Biochemist: The target is PTS sugar transporter subunit IIA from a Lentisphaerota bacterium: MNLKKSLTIETISLDLKGAAKDEILVEMVDLLMASGHIRDRDAVLRAIVEREKRMSTGMQNGIAIPHGKTDSVDCLVAALGIKRTGVDFGALDGLPSTIFVMTVSPDSRTGPYIQFLAAISRPLNDATIRTKILAATSREEVLQLLTS

The starting antibody Fv, numbered sequentially along each chain, is: VH: EVQLQQSGPELVQPGASVKISCKTSGYTFTSLFMHWVKQSHGKSLEWIGGIRVRDGKTSYKQSFKDKATLTVDKSSSTAYMELNSLTSEDSAVYYCATWGGHYWGQGTLVTVSA VL: DILLTQSPAILSVSPGERVSFSCRASQSVEAYFHWFQQRINGSPRLLIEYASVLQSGIPSRFSGSGSGTDFTLTINSVESEDIADYYCQQFYSLPLTFGSGTKLEIK

Co-folded model of the target and the binder:
């Protein structure tokens, strides 16, 4: 899976402004809109919010992976955002989340999401890479850390 | 602007209890992890414990587990720490702070005297 | 518990000098590491988050470096307003811990 097909500097934010889970979800959907591949923003937001209500996507090590499916896209679209102050996302380890990777994919396809998740998990499970992402000063730096 | 406003100084007798408040404004209270820190005169900072505001889940440093009780009141956006069975060793300034220390209260001086 | 060892306990310098504060963790904390300034009668103030990220509103003469176990805070040209105690903190694991502090003095 080539991460650069789904995640570009336009959909990376170094400094999310939201102070709460719902604000982070909205801000991340708006970040996804910078991809130019989303036909209906409100459909994407509904899909993300409804999925998150079923089970929180807050993982371990400060990572959250909010995601959803909608036919408002023809392919998988991804965004990454950083909130260094942390937000309660109901994470498995009970700690705040600081790195958010949001995806949206078409209803008819599950393979691209699974492939994207596998590709992004490798760098995000690496403590050195997480450390460098949290300290990054440019979006290009973040993308290089995820794809190198 | 985010503010953490703590209750005023306390002068208390040994064996008593005190409850310190930390009122937040300018941030979504229910999304916070609130931490409490002790600073004795001339000494370093010591973490007491933390509380996840959304559901009230607490964690404590072992040495404070029987000393401090952390609670929240969501309706008033206020976190509380109660210290019990006070001794002279509990005399200190006590701070509330958000996780990561981005915002701190002004501190509450507790003086325990006979 | 992760022990943070700060050195030296006191730094006495002249205005305009470059000064460095050292903090060593007893085990890796990755970059879950902060530096705080505390002026007399003040609350701690976050200077550097995640070992190297300068907080908004903090003068650019402050910088942080390091990861894992060895961390450095640097002031490249000390000013009189920098007189304070400086603390390191790890938030990698509970319990959260602080260093014992380094006092900066102007001679």
């Amino acid at each position: 899976m080539n991460l650069k097909k789904s995640l570009t500097i336009e959909t990376i934010s170094l400094d999310l402004k939201g102070a709460a889970k719902d604000e982070i979800l909205v801000e991340m959907v708006d970040l996804l809109m910078a991809s130019g591949h989303i036909r209906d923003r409100d459909a994407v937001l509904r899909a993300i919010v409804e999925r998150e209500k079923r089970m929180s996507t807050g993982m371990q090590n400060g990572i959250a992976i909010p995601h959803g499916k909608t036919d408002s896209v023809d392919c998988l679209v991804a965004a990454l955002g950083i909130k260094r102050t942390g937000v309660d996302f109901g994470a498995l380890d009970g700690l705040p989340s600081t790195i958010f990777v949001m995806t949206v994919s078409p209803d008819s396809r599950t393979g691209p999401y699974i492939q994207f998740l596998a590709a992004i998990s490798r760098p995000l499970n690496d403590a050195t890479i997480r450390t460098k992402i949290l300290a990054a000063t440019s979006r290009e730096e973040v993308l290089q850390l995820l794809t190198s | 602007e985010v503010q953490l406003q703590q209750s005023g100084p306390e002068l208390v007798q040994p064996g008593a209890s005190v409850k310190i408040s930390c009122k937040t404004s300018g941030y979504t209270f229910t999304s916070l992890f609130m931490h409490w820190v002790k600073q004795s005169h001339g000494k370093s900072l010591e973490w007491i414990g933390g509380i996840r505001v959304r559901d009230g889940k607490t964690s404590y440093k072992q040495s404070f587990k029987d000393k401090a009780t952390l609670t929240v009141d969501k309706s008033s956006s206020t976190a509380y720490m109660e210290l019990n069975s006070l001794t002279s060793e509990d005399s200190a300034v006590y701070y509330c702070a958000t996780w990561g220390g981005h915002y701190w209260g002004q501190g509450t001086l507790v003086t325990v005297s006979a | 518990d992760i022990l943070l060892t700060q050195s030296p306990a006191i730094l006495s310098v002249s205005p305009g000098e470059r000064v460095s504060f050292s903090c060593r963790a007893s085990q890796s904390v990755e970059a879950y590491f902060h530096w705080f300034q505390q002026r007399i009668n003040g609350s701690p103030r976050l200077l550097i988050e995640y070992a190297s990220v300068l907080q908004s509103g903090i003068p650019s003469r402050f910088s942080g470096s390091g990861s894992g176990t060895d961390f450095t805070l640097t002031i490249n040209s000390v000013e009189s307003e920098d007189i304070a105690d400086y603390y390191c903190q790890q938030f990698y694991s509970l319990p959260l811990t602080f260093g014992s502090g380094t006092k900066l003095e102007i001679k």

Structural biologist: All structures and binding outcomes here are computational estimates, and none has been measured.

Biochemist: What do VH T28L and F33Y do in the first round?

Structural biologist: They are predicted to impair binding severely, leaving no reliable pose. In the parent sequence, VH T28 touches target A20, and VH F33 rests against target D88, G94, L95 and P96. An added hydroxyl might crowd that patch, but either mutation could be responsible.

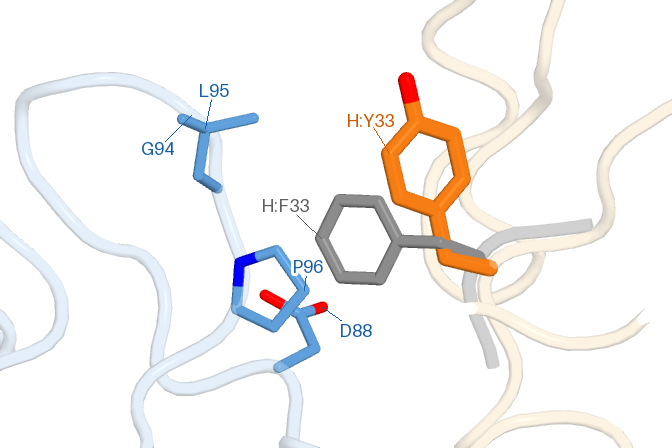
VH F33Y overlaid on the earlier pose by target D88 and G94–P96, with old side chains gray, new orange and target residues blue. Here and below, any dashes link polar atoms that lie close in one sampled model; some don't hold up in repeat predictions, and the text doesn't count them.

Biochemist: And VH S31G, in CDR-H1?

Structural biologist: This is predicted to improve binding, and it enters the parent sequence. Serine touches target A20, whereas glycine forms a backbone-to-backbone hydrogen bond with target D88, perhaps because the loop can approach more closely. VH Y27 and T28 gain hydrogen bonds to target K83 and E23, respectively. VL Y32 meets target T131, though VL E30 loses its salt bridge to target R130.

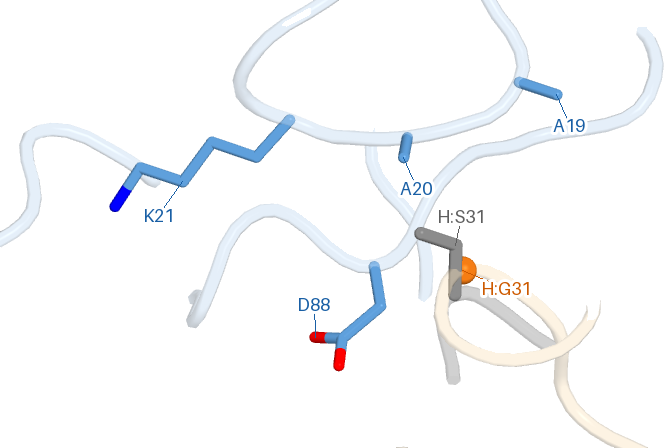
VH S31G near target A20 and D88.

Biochemist: How about VH R54H with H102F?

Structural biologist: Predicted binding is greatly impaired, with no dependable pose. VH R54 forms a salt bridge with target D88, which a shorter, mostly neutral histidine probably cannot replace. However, VH H102, beside target T85, changes too.

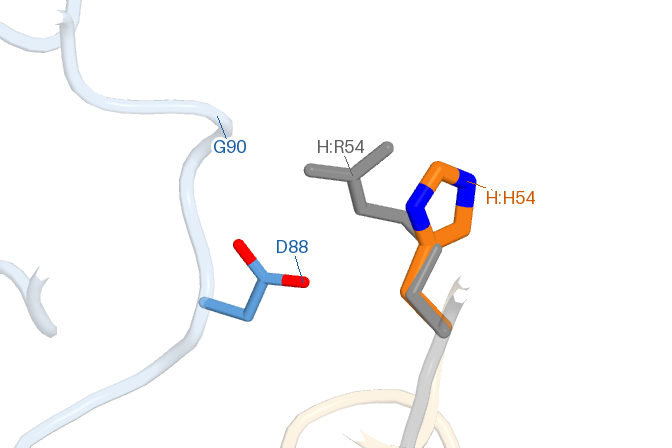
VH R54H near target D88 and G90.

Biochemist: What about VH W99G and H102Y, in CDR-H3?

Structural biologist: The pair is predicted to impair binding sharply, and the placement becomes uncertain. VH W99 covers target T85, G86, P96 and T98. Glycine would leave that surface bare, although this round cannot separate the mutations.

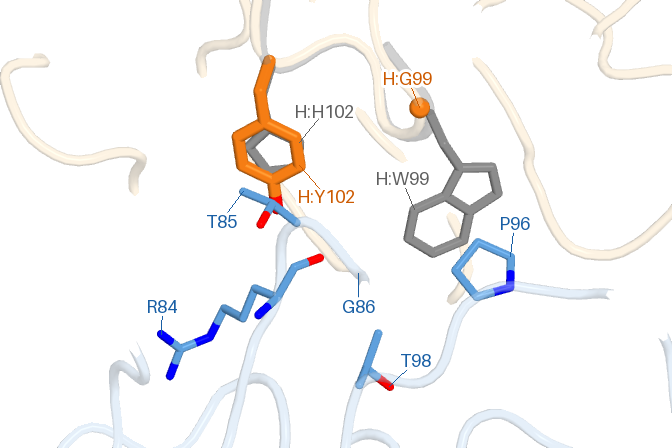
VH W99G and H102Y overlaid on the earlier pose near target T85, G86, P96 and T98.

Biochemist: Next come VH T28D and VL S52E.

Structural biologist: They are expected to impair binding heavily, with no convincing pose. VH T28 touches target A19 and A20 and hydrogen-bonds to target E23, which could repel an aspartate. VL S52 only grazes target A135, and the effect of changing it remains unresolved.

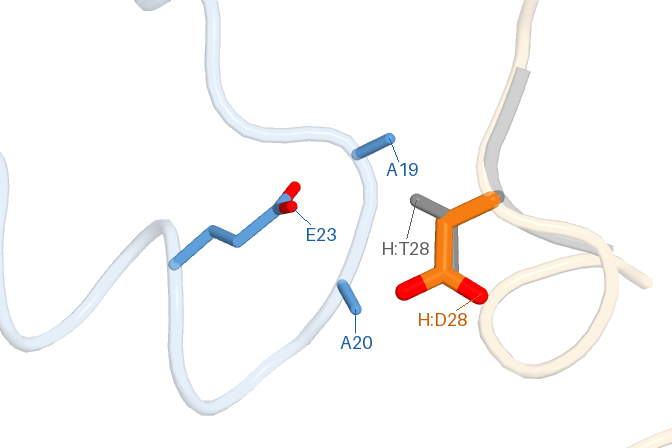
VH T28D near target A19, A20 and E23.

Biochemist: What follows from VH Y27N with VL Y50F?

Structural biologist: Binding is predicted to be badly impaired, and no pose is trustworthy. VH Y27 contacts target A19 and hydrogen-bonds to target K83; asparagine may fall short. VL Y50 lies against target R84 and L134 and hydrogen-bonds to the R84 backbone, probably through the hydroxyl that phenylalanine lacks. Either loss could matter.

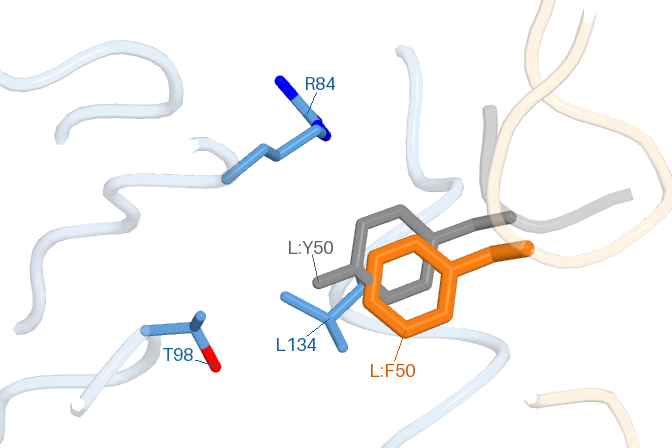
VL Y50F near target R84, T98 and L134.

Biochemist: And VL Y92H, in CDR-L3?

Structural biologist: It is predicted to improve binding and joins the parent sequence. Neither residue touches the target consistently, so contacts do not explain the gain.

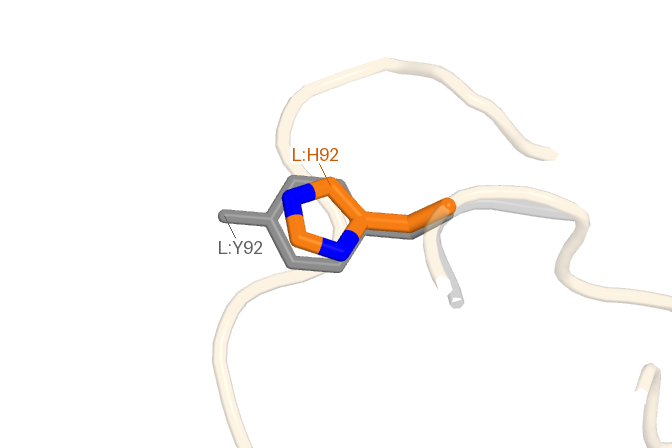
VL Y92H, with no target residue close enough to draw.

Biochemist: What does VH H102Y do alone?

Structural biologist: The prediction is that it impairs binding, so histidine stays. Tyrosine keeps the contact with target T85, reaches target R84 and hydrogen-bonds to its backbone, yet the extra contacts bring no benefit. The pose survives, suggesting that VH W99G drove the larger loss when they were paired.

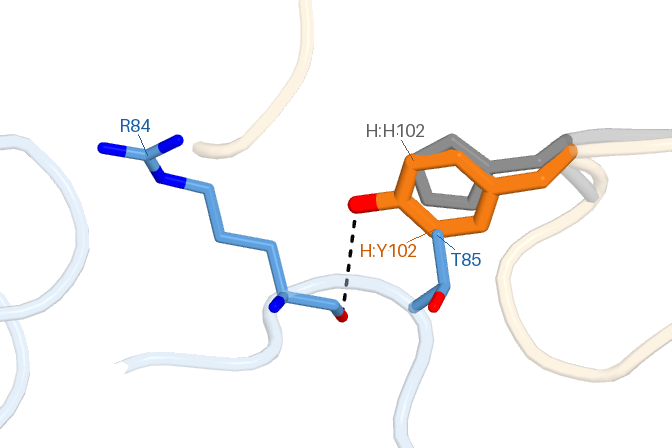
VH H102Y near target R84 and T85.

Biochemist: How does VH V53T fare?

Structural biologist: It is predicted to impair binding. Neither residue makes lasting target contact. A polar group might unsettle CDR-H2 between VH R52 and R54, but that is conjecture.

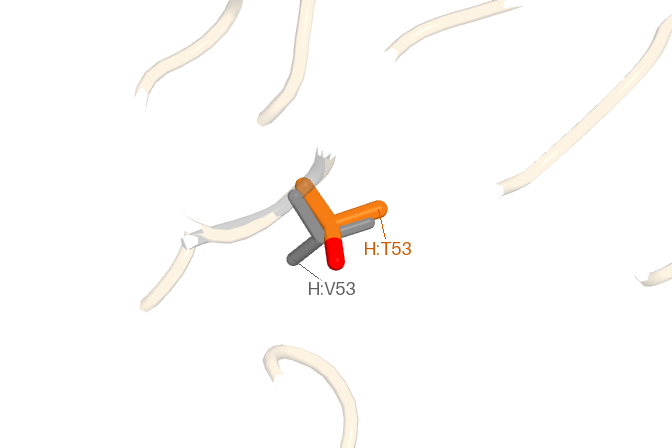
VH V53T, with no target residue close enough to draw.

Biochemist: And VH G31S, restoring serine?

Structural biologist: That is predicted to impair binding greatly. Serine touches target A20 again, and the backbone bond to target D88 disappears. VH Y27 loses its bond to target K83, while VH T28 loses its hold on target A19 and E23. Glycine apparently helps seat the whole loop.

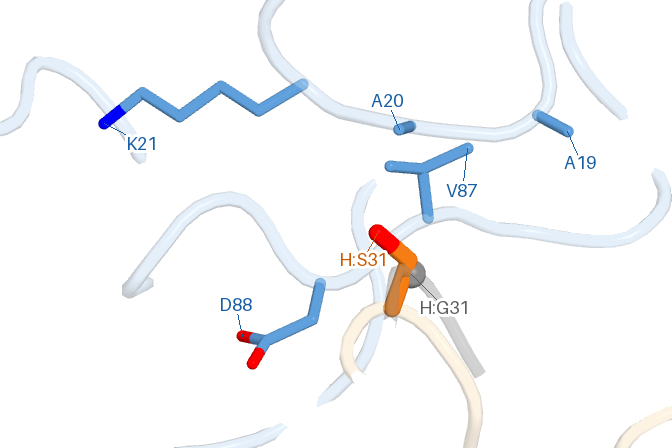
VH G31S near target A20 and D88.

Biochemist: What if VH H102Y comes with VL L94P?

Structural biologist: Together they are predicted to impair binding. Tyrosine again adds target R84 to the T85 contact, while neither residue at VL 94 steadily engages the target. This resembles VH H102Y alone, so proline offers no evident rescue.

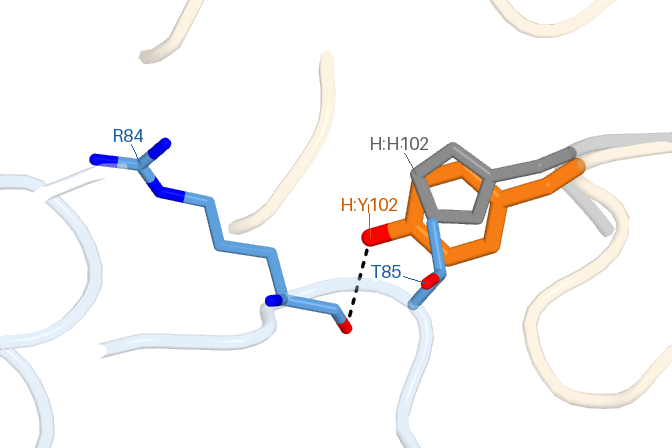
VH H102Y near target R84 and T85.

Biochemist: What about VH R52Q and R54P?

Structural biologist: Expect them to impair binding severely; the model finds no credible pose. Both arginines lie against target D88, with VH R54 supplying the salt bridge. Losing their charge is a plausible cause, and proline may also distort the loop.

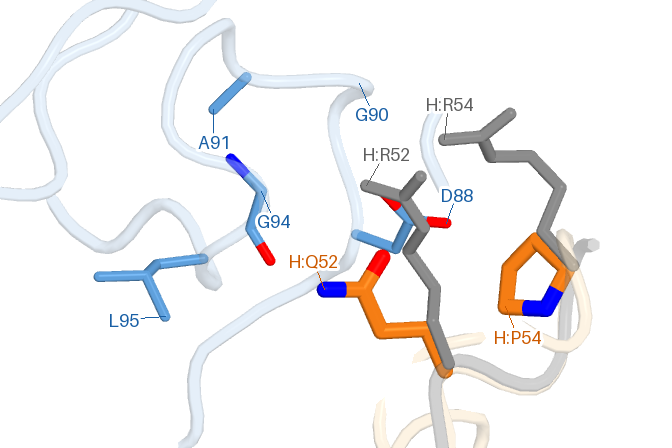
VH R52Q and R54P overlaid on the earlier pose near target D88, G90 and G94.

Biochemist: And VH Y27R with G31S?

Structural biologist: Predicted binding is strongly impaired, with the pose undetermined. Arginine replaces the ring beside target A19 and could repel target K83. But serine alone already costs the backbone bond to target D88, so arginine's share is unknown.

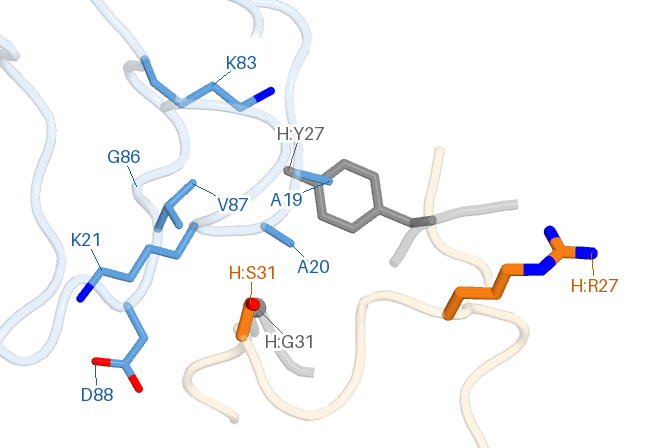
VH Y27R and G31S near target A19, K83 and D88.

Biochemist: How about VH G31S with L32G?

Structural biologist: This combination is also predicted to impair binding drastically, without a reliable pose. VH L32 has no persistent target contact, and any flexibility from a glycine there seems unable to make up for losing VH G31, which bonds to target D88.

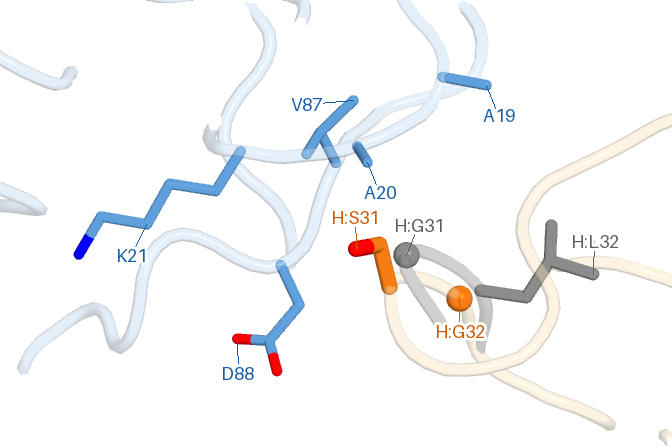
VH G31S and L32G near target A20 and D88.

Biochemist: What do VL Q55A and P95S do?

Structural biologist: They are predicted to improve binding, and both are kept. Neither position steadily contacts the target before or after. However, VL L94 now meets target L95, while VL Y32 leaves target T131. Removing proline may let CDR-L3 shift, but neither mutation can be credited alone.

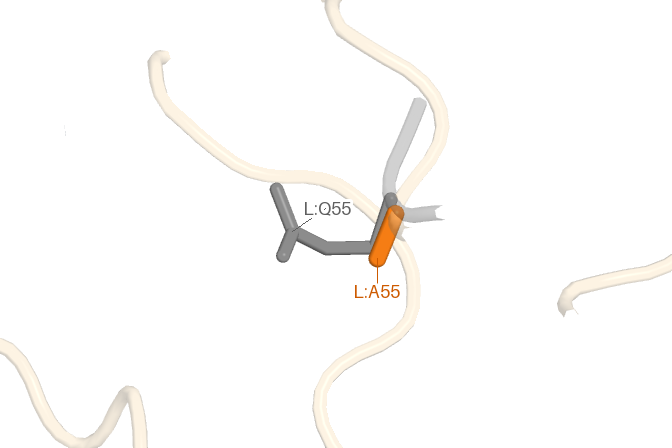
VL Q55A, with no target residue close enough to draw.

Biochemist: Which design is best overall?

Structural biologist: The one carrying VH S31G and VL Y92H, Q55A and P95S. It has a confidently modelled interface and is predicted to bind far better than the start: VH: EVQLQQSGPELVQPGASVKISCKTSGYTFTGLFMHWVKQSHGKSLEWIGGIRVRDGKTSYKQSFKDKATLTVDKSSSTAYMELNSLTSEDSAVYYCATWGGHYWGQGTLVTVSA VL: DILLTQSPAILSVSPGERVSFSCRASQSVEAYFHWFQQRINGSPRLLIEYASVLASGIPSRFSGSGSGTDFTLTINSVESEDIADYYCQQFHSLSLTFGSGTKLEIK

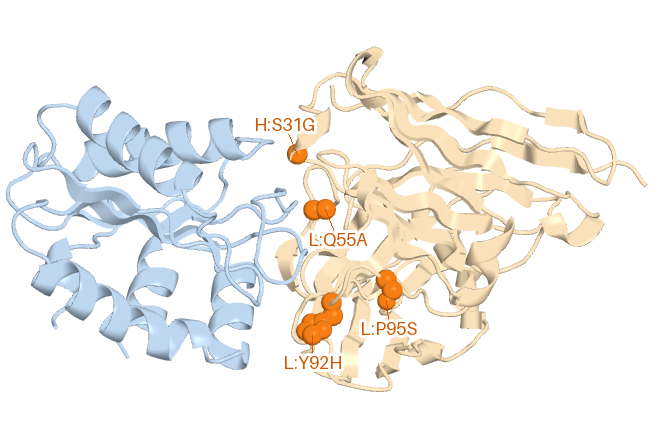
The final complex, with the target pale blue, the binder pale orange and changed side chains as orange spheres.

Biochemist: So what does this target want from a binder?

Structural biologist: The predictions favor surrounding target D88 with glycine at VH 31 for the backbone bond and arginines at VH 52 and 54. They favor aromatic cover from VH F33 and W99 over the target loop from T85 to T98, with histidine at VH 102 beside target T85. Hydrogen bonds come from VH Y27 to target K83 and T85, VH T28 to target E23, and VL Y50 to the backbone of target R84.

In the final model, VL E30 again pairs with target R130, while the nonpolar VL A31, V53 and L94 meet target T131, A135 and L95, respectively. VL H92 and the A55/S95 pair appear to help indirectly.

The clearest things to avoid are serine at VH 31, threonine at VH 53 and tyrosine at VH 102. Removing the aromatic rings or arginines, or placing an acid near target E23, also looks unfavorable, though that evidence comes only from paired mutations.